Engineer: The target is GL20777, from the pseudoobscura subgroup of fruit flies. Its site spans helices and loops, mixing hydrophobic and charged side chains, and the binder is a nanobody.

Target sequence: MPCTILLLIQPDERLEKRTYARFQSIDDCVNRVFAIYESLLERKYPEMPVIHYDIAELFDFMDELKDIVCLVQQEGASEYVPRNKQWIKEQIFANMGRTFKKERKSWEEEA

Starting nanobody: ELQLVESGGGLVQAGGSLTVSCAASGFTFSKYFMGWSRQAPGKERELVAGISSNGSPLYADTVKGRFTISRDNAKNTLYLQMNSLKPEDTAMYYCARPSLPPGSYGRAKFYWGQGTQVTVSG

Analyst: Every structure and binding change here comes from a computed prediction, not a measurement. Numbering runs sequentially along each chain, without an antibody scheme.

Engineer: Is this binder improved by L100G with Y105D?

Analyst: It appears not; predicted binding is far worse. In CDR3, Leu100 lies against target Tyr53 and Ile55, sharing a backbone hydrogen bond with Tyr53, while binder Tyr105 touches target Ala35. The candidate has no reliable pose, and either swap could be responsible.

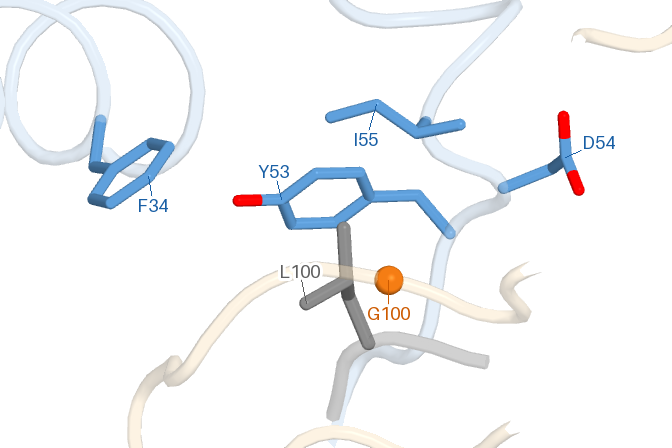
L100G near target Phe34, Tyr53 and Ile55, with the old side chain gray, the new orange and the target's residues blue. Throughout, dashed lines are the polar contacts of just the one model drawn; the text counts only contacts that most of the models share.

Engineer: S53R with L100G would impair recognition of the target. True?

Analyst: True, and severely, the prediction says. Ser53 in CDR2 only grazes target Ala56, and the binder again gives up its leucine. With no dependable pose, the arginine's effect is unreadable.

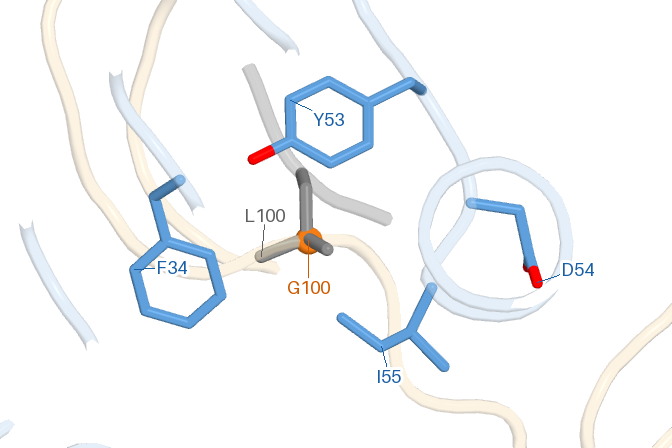
L100G beside target Tyr53, Asp54 and Ile55.

Engineer: Would F33H with L100Y help or hurt the interaction?

Analyst: Hurt, badly, with no convincing modelled pose. Phe33 in CDR1 nestles against target Ile55, Phe59 and Phe93. Histidine may be too polar there, or tyrosine too bulky in place of leucine.

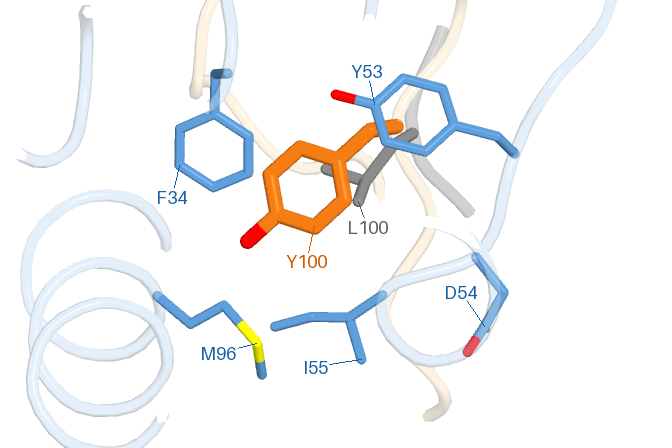
L100Y among target Phe34, Tyr53, Ile55 and Met96.

Engineer: Does binding survive S99I with K109Y intact?

Analyst: Yes, predicted binding is about level. Binder Ile99 rests on target His52, which serine only brushed, and binder Tyr109 just reaches target Lys102, where lysine had no steady partner. The added contacts bring no clear benefit, so neither swap is kept.

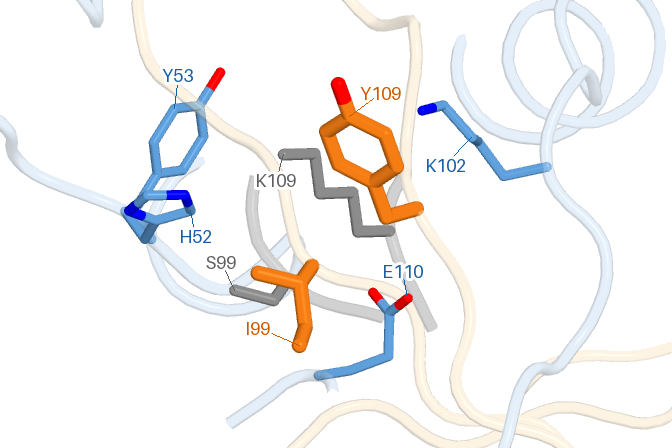
S99I and K109Y with target His52, Tyr53, Lys102 and Glu110.

Engineer: Does L100G with G106E help or hurt?

Analyst: It hurts predicted binding greatly, leaving no trustworthy pose. Binder Gly106 skims target Phe34, Asn95, Met96 and Thr99, where glutamate might fit poorly, but the missing leucine confounds that reading.

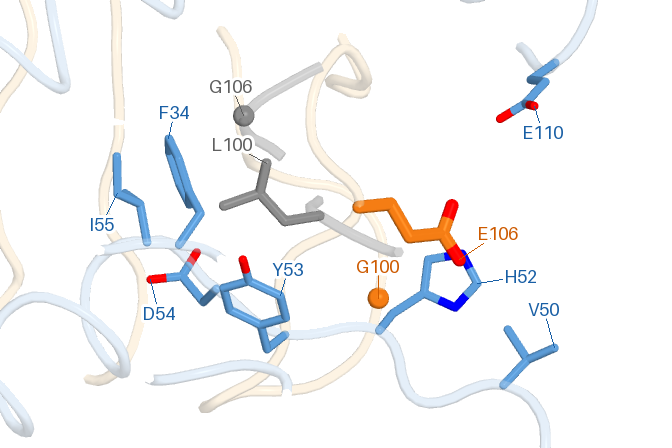
L100G and G106E laid onto the earlier pose, with target Phe34, His52, Tyr53 and Ile55.

Engineer: Is the binder improved by S99G?

Analyst: It appears not; computed binding falls sharply and the pose is uncertain. Binder Ser99 hardly meets target His52 and Tyr53, so contacts don't explain it. Glycine may make CDR3 too flexible.

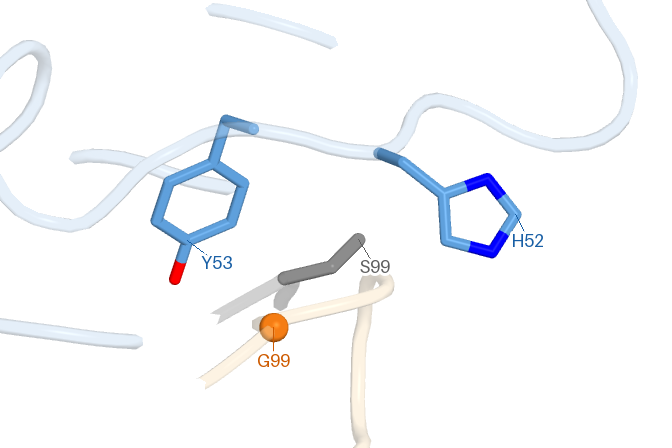
S99G near target His52 and Tyr53.

Engineer: L100G alone would impair recognition. True?

Analyst: True, the predicted loss is large, and no reliable pose remains. Glycine can still form backbone hydrogen bonds, so leucine probably matters by covering target Tyr53 and Ile55 and steadying the loop.

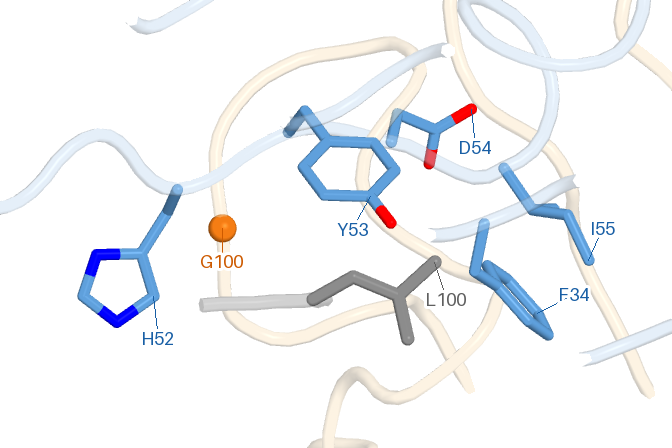
L100G laid onto the earlier pose, beside target Phe34, Tyr53 and Ile55.

Engineer: Would K31W with S104K help or hurt?

Analyst: Hurt, as modelled. Binder Lys31 brushes target Asp54 and Ala56; tryptophan brushes only Asp54. Binder Lys104 loses serine's faint touch on target Glu38, and binder Tyr105 leaves target Ala35. Neither swap can be singled out.

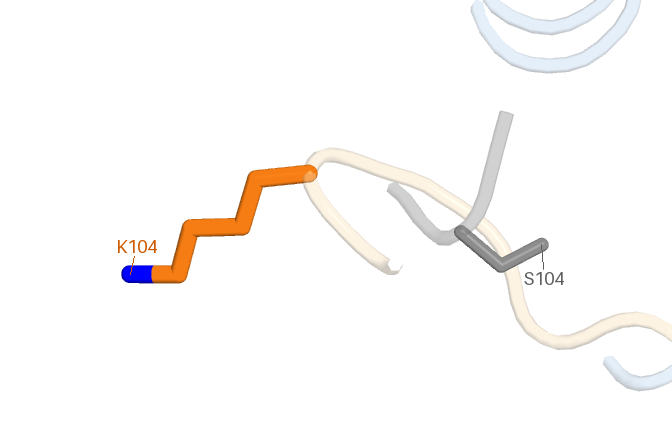
S104K with the old binder laid onto the new pose, and no target residue close enough to draw.

Engineer: Does binding survive P57Y intact?

Analyst: No, it is predicted to weaken. In CDR2, Tyr57 gains a backbone hydrogen bond to target Gln86, which proline scarcely reached, so contacts don't account for the loss. Proline's rigidity may support the loop.

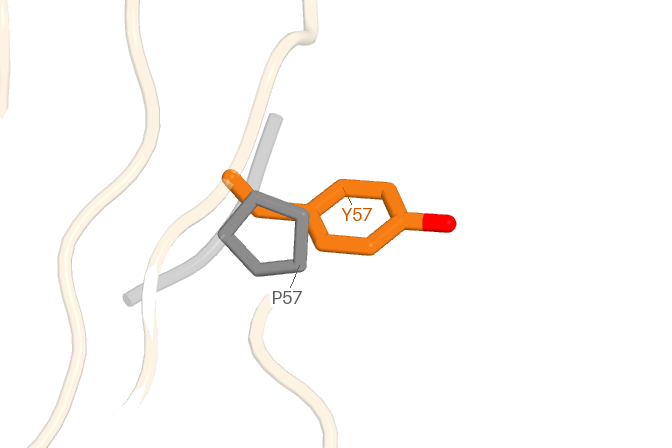
P57Y, with no target residue close enough to draw.

Engineer: Does K109R help or hurt?

Analyst: Neither, by the prediction. Binder Arg109 forms a salt bridge with target Glu110 that lysine lacked, but such pairs often add little when exposed to water. The starting design remains the running best.

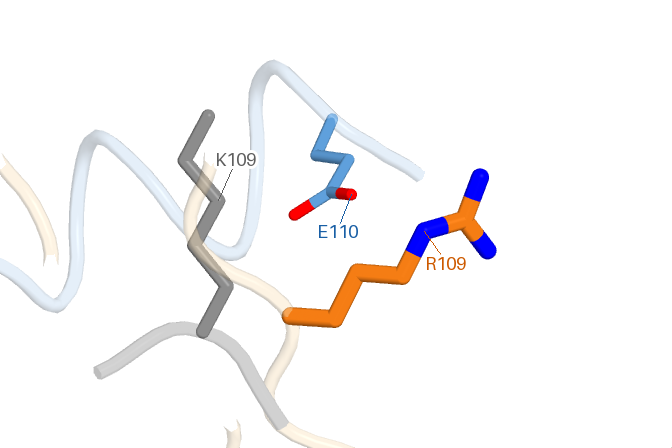
K109R with target Glu110.

Engineer: Is the binder improved by S53R with P101S?

Analyst: It appears so; predicted binding improves, making this candidate the running best. Binder Arg53 leans on target Ala56 and reaches Asp60 for a salt bridge serine couldn't make. Binder Ser101 trades proline's packing on target His52 for light touches, while binder Leu100 gains target Phe34 and binder Pro102 gains target Glu38 and Glu42. Charge pairing, loop resettling or both could contribute.

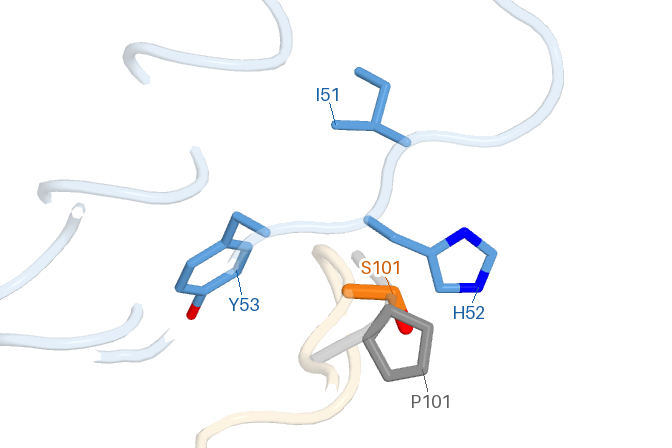
P101S beside target Ile51, His52 and Tyr53.

Engineer: Adding F33H and K109R would impair recognition. True?

Analyst: True, heavily so in the prediction, with no credible pose. Beforehand, binder Lys109 touches target Lys101, and binder Phe33 sits on the hydrophobic patch. Since K109R was neutral earlier, suspicion falls on the more polar histidine, though it isn't isolated.

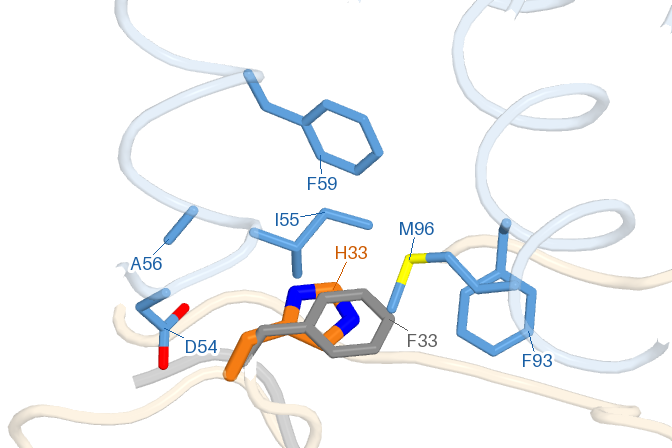
F33H among target Ile55, Phe59 and Phe93.

Engineer: Would F110W help or hurt the interaction?

Analyst: Help, as computed, and it joins the running best. Binder Trp110 keeps phenylalanine's contacts with target Met96 and Phe100, though a backbone hydrogen bond to target Glu103 goes. Binder Ser37 and Pro98 now meet target Phe100 and Met96, respectively. The larger ring plausibly fills this hydrophobic area better.

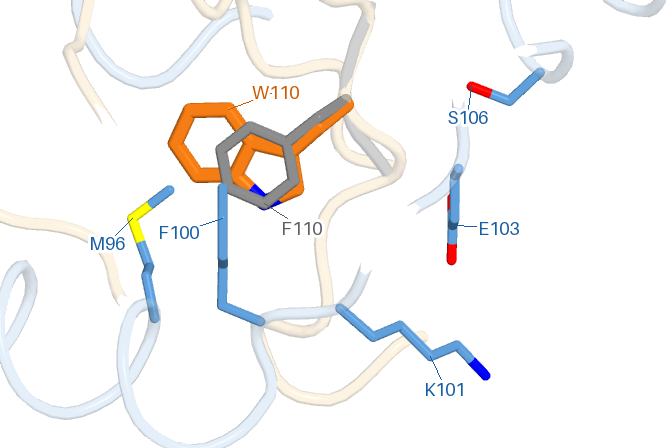
F110W with target Met96, Phe100 and Glu103.

Engineer: Does binding survive W110T intact?

Analyst: No, modelled binding weakens. Threonine retains target Phe100 but loses Met96, probably being too short to span both.

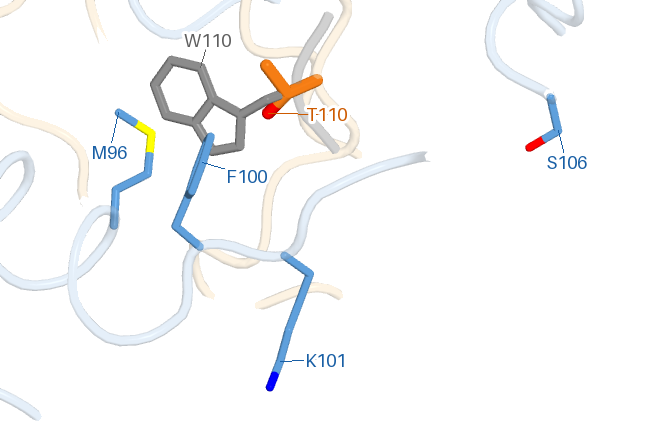
W110T near target Met96 and Phe100.

Engineer: Does R53K help or hurt?

Analyst: It is expected to hurt. Lysine keeps both the target Ala56 contact and the Asp60 salt bridge, while binder Trp112 slips off target Arg104. The local contacts don't explain it; arginine's broader charged group may pair better with aspartate.

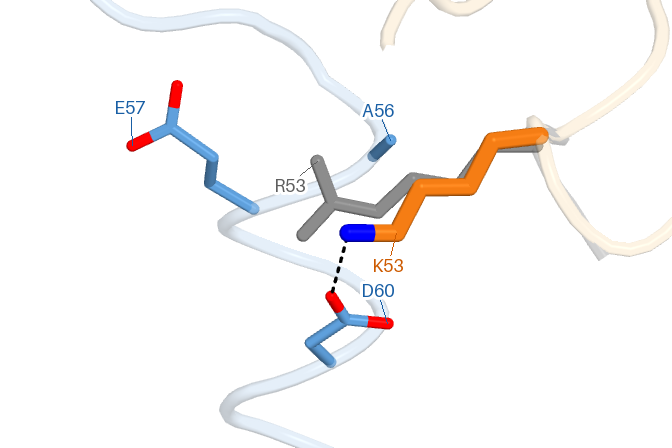
R53K beside target Ala56, Glu57 and Asp60.

Engineer: Is the binder improved by P98V?

Analyst: It appears not; predicted binding hardly changes. Valine touches target Met96 as proline does, so either small hydrophobic residue seems adequate. New polar contacts elsewhere bring no net gain, and proline stays.

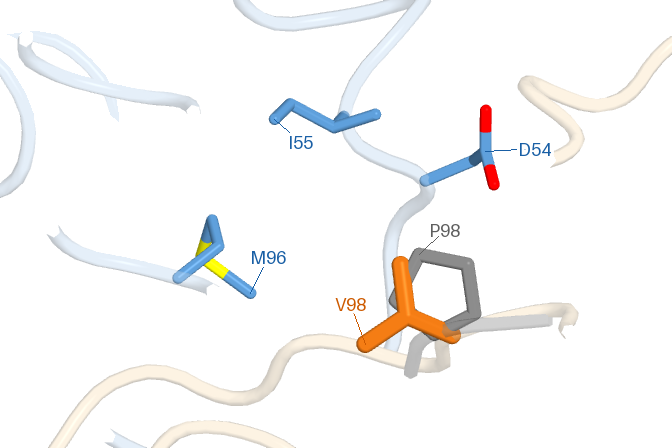
P98V with target Asp54, Ile55 and Met96.

Engineer: R53I with A108W would impair recognition. True?

Analyst: True, the computed drop is large. Binder Ile53 forfeits the salt bridge to target Asp60. Binder Trp108 presses on target Phe34, Ile55, Met96 and Thr99, where alanine only grazed Met96, but other CDR3 contacts disappear. Lost charge, crowding or both may be at fault.

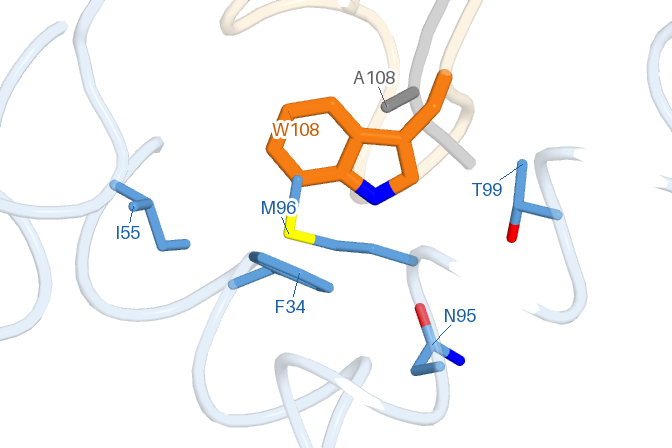
A108W among target Phe34, Ile55, Met96 and Thr99.

Engineer: Would W110M help or hurt?

Analyst: Hurt, according to the prediction. Methionine holds target Phe100 but not Met96, and binder Ser37 and Trp112 lose target Phe100 and Arg104, respectively. A flexible hydrophobic chain seems a poor substitute for a broad ring.

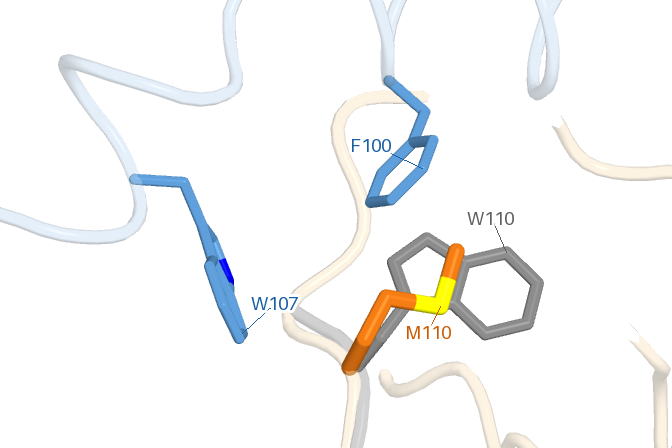
W110M near target Phe100 and Trp107, with the old binder laid onto the new pose.

Engineer: Does binding survive G50L with L100M intact?

Analyst: No, predicted binding weakens greatly. Binder Leu50 settles on target Phe93, which glycine scarcely touched, while binder Phe33 loses that contact, suggesting displacement. Binder Met100 keeps target Phe34 and Tyr53, backbone bond included, but loses Ile55. Either swap could be costly.

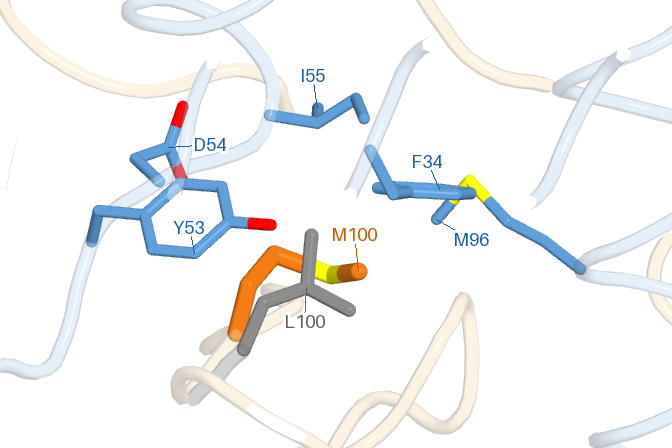
L100M beside target Phe34, Tyr53 and Ile55.

Engineer: Which design is best overall?

Analyst: The one carrying S53R, P101S and F110W. Its predicted binding is far better than the start's, with moderate confidence in the modelled interface.

Final nanobody: ELQLVESGGGLVQAGGSLTVSCAASGFTFSKYFMGWSRQAPGKERELVAGISRNGSPLYADTVKGRFTISRDNAKNTLYLQMNSLKPEDTAMYYCARPSLSPGSYGRAKWYWGQGTQVTVSG

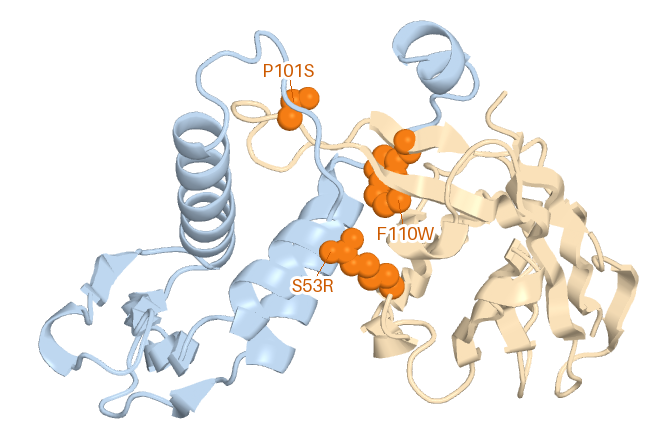
The final complex, with the target pale blue, the binder pale orange and the side chains changed from the start as orange spheres.

Engineer: What does this target want from a binder?

Analyst: The predictions favor hydrophobic coverage: binder Phe33 on target Ile55, Phe59 and Phe93, and binder Leu100 on target Phe34, Tyr53 and Ile55, with its backbone bonded to Tyr53. At binder position 110 they favor an aromatic ring spanning target Met96 and Phe100, tryptophan over phenylalanine. At binder position 53 they prefer arginine to lysine opposite target Asp60, though its gain over serine comes paired with P101S.

They disfavor glycine at binder positions 99 and 100, tyrosine replacing Pro57, and threonine or methionine at 110. Histidine at 33 and bulk at 50 or 108 look risky, but only on the evidence of paired swaps. Extra contacts alone don't reliably improve predicted binding.